# Side-chain requirements for a nanobody against a DUF222 protein

A helical surface that mixes charged and greasy groups poses a chemical problem: a binder must cover the hydrocarbon without stranding polar atoms away from water. The site examined here, on a DUF222 domain-containing protein from Propionibacteriales, placed leucines, tyrosines and glycines beside histidine, threonine, arginine and acidic residues. All structures and binding effects described below were computed, and none was measured.

Target sequence: MLGRVEFTEAELTIALTAAGKATLAAQSREIRKGRVDVEDSWRALGGYGRYQLLHRLGDQLLPVLASLPDVDRVHGERPSYSAAQVRAAVAEHAEDAGGRLRRQALVLARTALVQTALSALPPWHDPAQQAPGQEPGDDIPDPR

Starting nanobody: EVQLVESGGGLVQAGGSLRLSCVASGIILSRFSNAWYRQPPGNERDWVATIILIEKNYADSVKGRFTVSRDNAKNTLYLQMNSLEPEDTATYYCWDVSRNIWGQGTLVTVSS

Residues were numbered sequentially along each chain, without an antibody numbering scheme. Every mutation was in the nanobody, and each mutant was made from and compared with the incumbent, the best design up to that point.

## 1. p.Phe32Val and p.Ile54Ser

Phe32, in CDR1, lay against target His55, Gly58 and Leu62. Ile54, in CDR2, touched target Glu9, Ala10 and Thr13, its backbone hydrogen-bonding to the last. Predicted affinity was much lower, and no reliable binding pose emerged. Both mutations removed hydrophobic bulk, but their effects could not be separated.

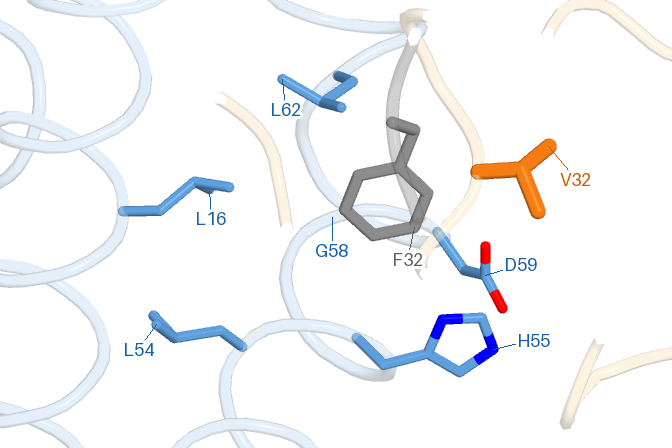
The p.Phe32Val site near target His55, Gly58 and Leu62, with the old side chain gray, the new one orange and target residues blue. Throughout, dashed lines are the polar contacts of just the one model drawn; the text follows the consensus of the predictions, so the two can differ.

## 2. p.Ser33Asn

Ser33, in CDR1, formed a hydrogen bond with target His55. This single mutation lowered predicted affinity sharply and left the pose uncertain. Asparagine can also hydrogen-bond, so its larger size or different geometry was probably at fault.

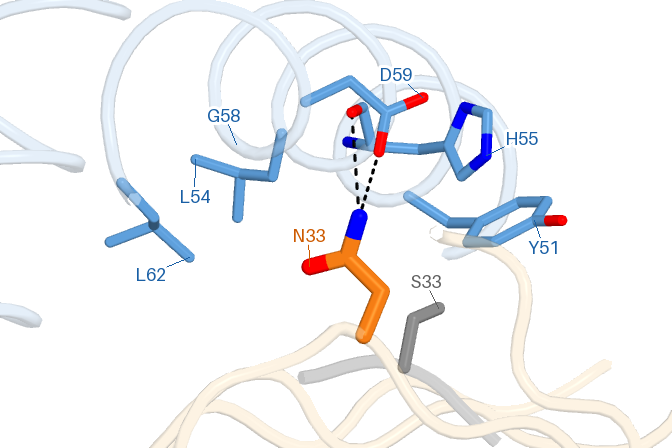
The p.Ser33Asn site with target Tyr51, Leu54 and His55.

## 3. p.Ile54Thr and p.Val97Ile

Ile54 sat beside target Glu9, Ala10 and Thr13, while Val97, in CDR3, touched target His55. Predicted affinity rose, and this mutant became the incumbent. Thr54 gave up target Ala10 but kept the backbone bond to Thr13 and added another hydrogen bond to it. The longer Ile97 reached target Tyr51 as well as His55. Elsewhere, framework Tyr37 gained a hydrogen bond to target Tyr51, and binder Leu53 lost target Glu9. Better polar pairing, fuller packing or both could have explained the gain.

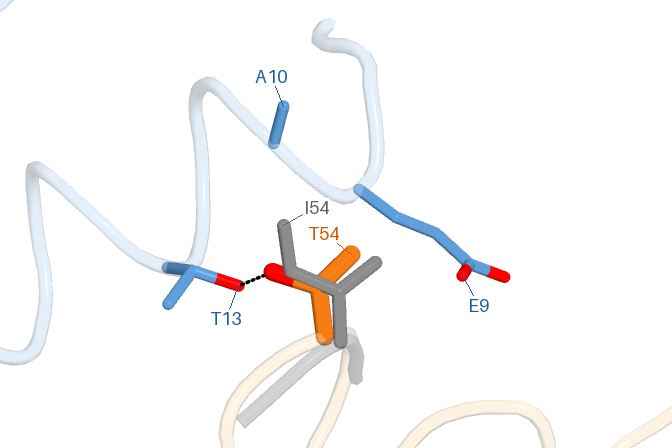
The p.Ile54Thr site with target Glu9, Ala10 and Thr13.

## 4. p.Leu53Val and p.Ile97Val

Leu53, in CDR2, contacted target Leu12, Thr13, Leu16 and Leu62, and Ile97 rested on target Tyr51 and His55. The pair gave far lower predicted affinity and no dependable pose. Because the starting design had docked with Val97, shortening residue 53 was the likelier cause, though it was not tested alone.

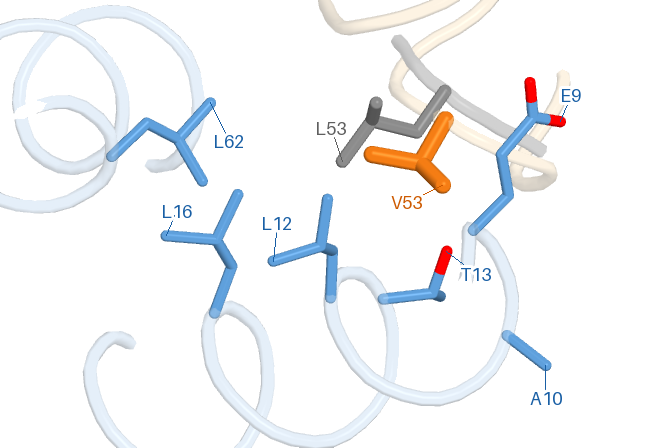
The p.Leu53Val site with target Leu12, Thr13, Leu16 and Leu62.

## 5. p.Arg31Lys and p.Asn57Lys

Arg31, in CDR1, made a salt bridge with target Glu9. Asn57, in CDR2, touched target Gly47 and hydrogen-bonded to Arg50. Predicted affinity fell steeply, with the complex unresolved. Lys31 preserved the charge, whereas Lys57 introduced a new one that target Arg50 may have repelled.

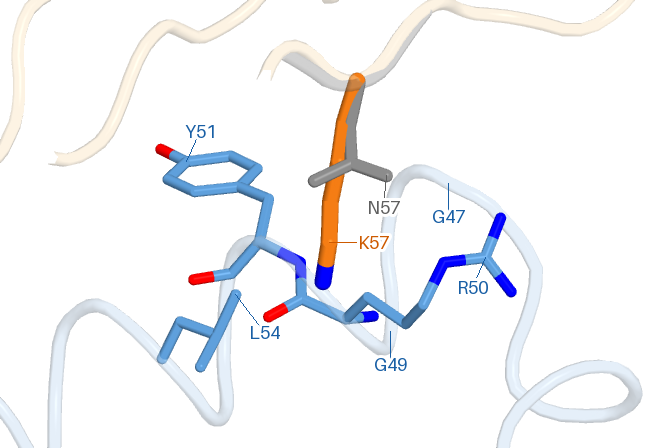
The p.Asn57Lys variant laid onto the earlier pose, near target Gly47, Arg50 and Tyr51.

## 6. p.Phe32Lys and p.Ser98His

Phe32 covered target His55, Gly58, Asp59 and Leu62; Ser98, in CDR3, had no persistent partner. The mutant was much lower in predicted affinity and could not be placed reliably. Despite nearby target Asp59, a charge may have been a poor substitute for the ring, although His98 could also have contributed.

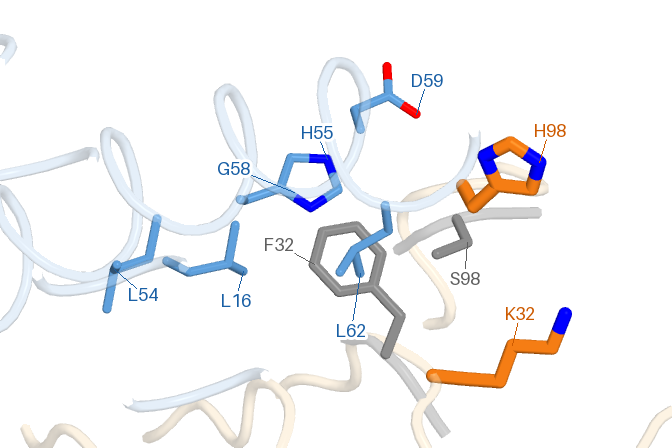
The p.Phe32Lys and p.Ser98His variant laid onto the earlier pose, near target His55, Asp59 and Leu62.

## 7. p.Asn57Phe

Asn57 touched target Gly47 and held a hydrogen bond to Arg50. With phenylalanine there, predicted affinity was higher, and the mutation was carried forward. The ring spread across target Gly47, Arg50, Tyr51 and Leu54, while binder Glu55 shifted from target Leu54 to Thr13. Glycine leaves room on a helix face, and filling it with a ring apparently outweighed the lost hydrogen bond.

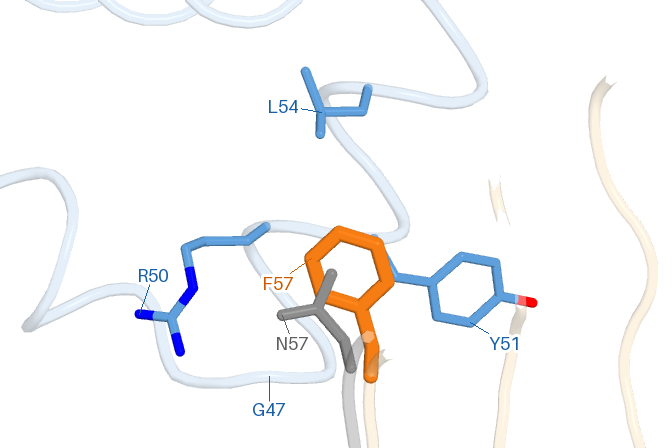
The p.Asn57Phe site with target Gly47, Arg50, Tyr51 and Leu54.

## 8. p.Leu53Tyr and p.Glu55Phe

In this incumbent, Leu53 touched target Leu12, and Glu55, also in CDR2, touched target Thr13. A large drop in predicted affinity followed, with no credible pose. Two new rings may have crowded the loop, or the tyrosine hydroxyl may have lacked a partner among the target's leucines.

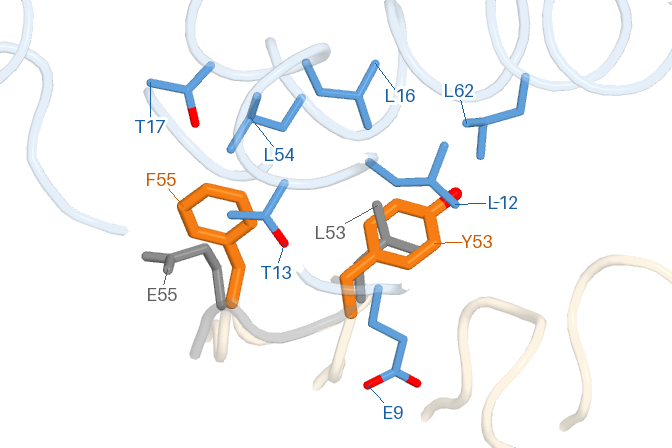
The p.Leu53Tyr and p.Glu55Phe sites with target Leu12, Thr13 and Leu16.

## 9. p.Phe32His and p.Ile97Val

Phe32 lay on target His55, Gly58 and Leu62, and Ile97 on target Tyr51 and His55. Predicted affinity was far lower. His32 made no lasting contact, and Val97 retained only target His55. Binder Ser98 gained a hydrogen bond to target Asp59, but binder Arg31 lost its salt bridge. Reduced hydrophobic packing at both positions plausibly accounted for the decline.

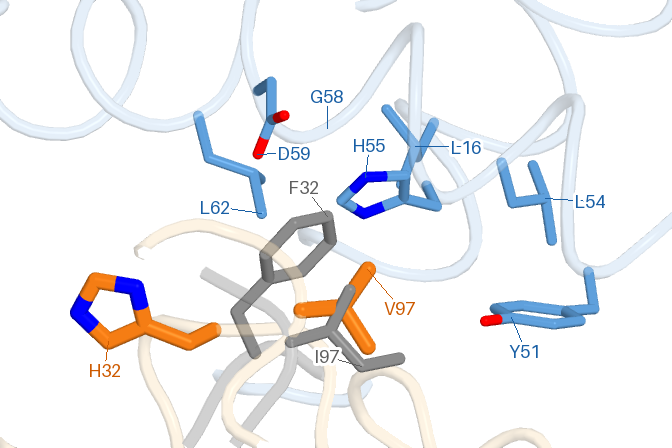
The p.Phe32His and p.Ile97Val sites with target Tyr51, His55 and Leu62.

## 10. p.Thr50Asn and p.Thr54Val

Thr50, in CDR2, rested on target Tyr51, while Thr54 touched target Glu9 and hydrogen-bonded to Thr13. Together the mutations lowered predicted affinity greatly. Asn50 still met target Tyr51, and Val54 touched target Glu9, Ala10 and Thr13, keeping only the backbone bond. Binder Phe32 gained target Leu16, while the Arg31 salt bridge disappeared. Lost polar interactions may have mattered, but the contacts did not clearly explain so large a fall.

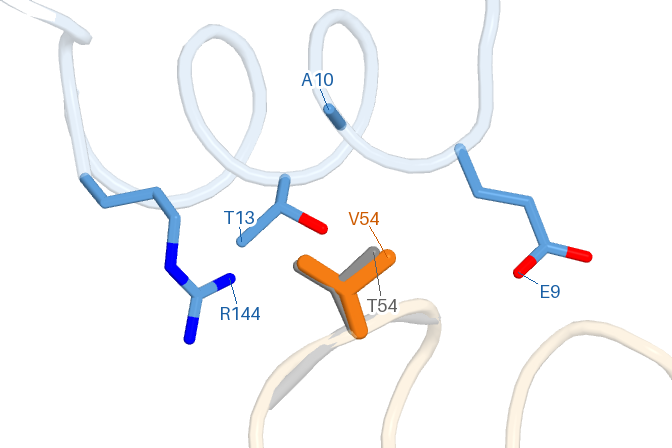
The p.Thr54Val site with target Glu9, Ala10 and Thr13.

## 11. p.Ser33Tyr and p.Trp95Phe

Ser33 hydrogen-bonded to target His55, and Trp95, in CDR3, only grazed target Tyr51. Predicted affinity dropped far below the incumbent's, and docking was inconclusive. Crowding at position 33 would have matched the asparagine result, though an effect of Phe95 was not excluded.

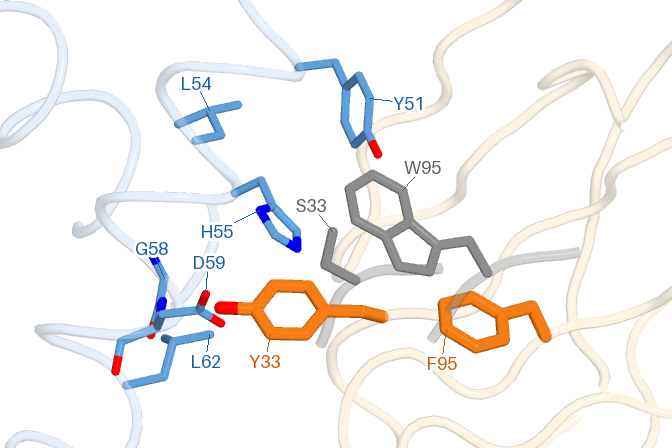
The p.Ser33Tyr and p.Trp95Phe sites with target Tyr51 and His55.

## 12. p.Leu53Phe and p.Arg99Asn

Leu53 contacted target Leu12, whereas Arg99, in CDR3, had no stable partner. This pair raised predicted affinity and replaced the incumbent. Phe53 reached target Glu9, Leu12 and Leu62, and binder Phe32 added target Leu16. Asn99 remained uninvolved, so fuller packing against the leucines was the likely, though unisolated, explanation. A ring evidently fitted here, which pointed to the hydroxyl or to Phe55 in mutant 8.

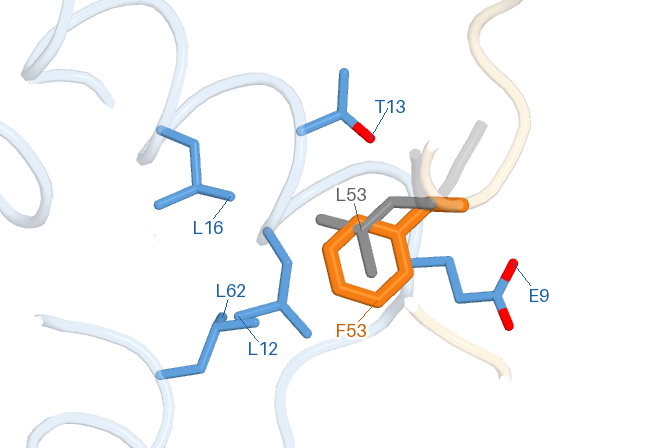
The p.Leu53Phe site with target Glu9, Leu12 and Leu62.

## 13. p.Phe32Met and p.Ile97Ser

Phe32 now spanned target Leu16, His55, Gly58 and Leu62, and Ile97 still met target Tyr51 and His55. Predicted affinity was lower. Met32 kept those partners except Leu16, while Ser97 merely brushed target His55. Methionine's nonpolar chain seemed to replace the ring in part, but both positions lost packing.

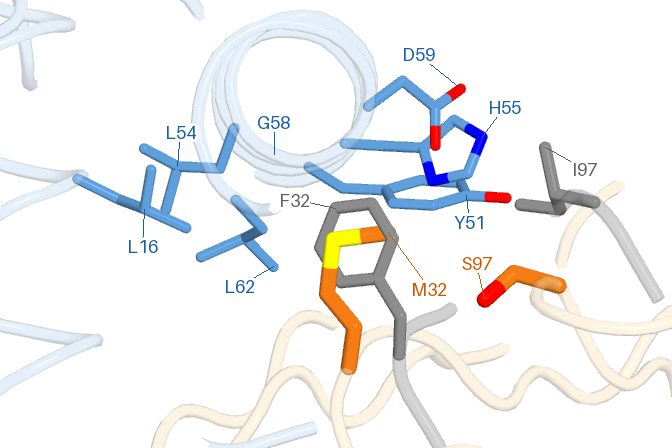
The p.Phe32Met and p.Ile97Ser sites with target Leu16, Tyr51 and His55.

## 14. p.Arg31Ser and p.Ser33Phe

Arg31 by now only skimmed target Glu9, while Ser33 retained its bond to target His55. Much lower predicted affinity resulted, without a trustworthy pose. Given how little Arg31 touched, suspicion again fell on bulk at position 33.

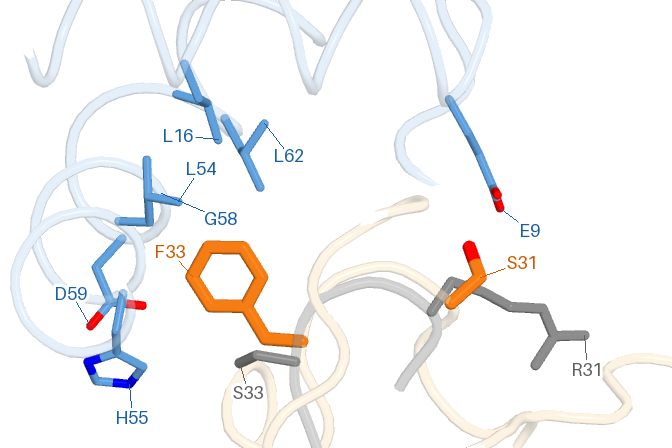
The p.Arg31Ser and p.Ser33Phe sites with target Glu9 and His55.

## 15. p.Ile28Thr

Ile28, in CDR1, made no sustained contact with the target. Predicted affinity was essentially unchanged, and the incumbent was retained. Thr28 likewise found no partner, consistent with a position outside the interface.

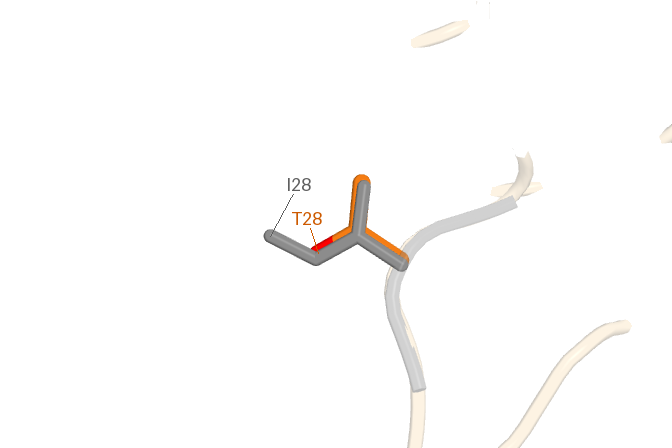
The p.Ile28Thr site, with no target residue near enough to be drawn.

## The final design and the target's preferences

Mutant 12 was the best overall, carrying p.Leu53Phe, p.Ile54Thr, p.Asn57Phe, p.Val97Ile and p.Arg99Asn. Its predicted affinity was far higher than that of the starting nanobody, and its interface was modelled with confidence.

Final nanobody: EVQLVESGGGLVQAGGSLRLSCVASGIILSRFSNAWYRQPPGNERDWVATIIFTEKFYADSVKGRFTVSRDNAKNTLYLQMNSLEPEDTATYYCWDISNNIWGQGTLVTVSS

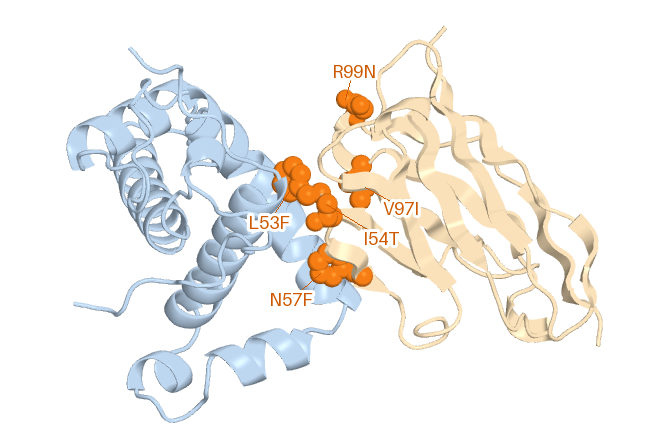
The final complex, with the target pale blue, the binder pale orange and side chains differing from the start as orange spheres.

The predictions favored a largely hydrophobic binder surface centered on target Tyr51 and His55. Phenylalanine suited positions 32 and 53, against the target's leucines, and position 57, over target Gly47 and Arg50. Binder Trp47, Thr50, Ile52 and Ile97 packed around target Tyr51, and binder Tyr37 hydrogen-bonded to it. Position 33 favored a small serine paired with target His55. Threonine was favored at 54, although its bonds to target Thr13 were not evident in the final model.

The predictions argued against enlarging residue 33, placing small or polar side chains at 32, shortening 53 or 97, and putting a positive charge at 57. Of these warnings, only the first was supported by a mutation tested alone.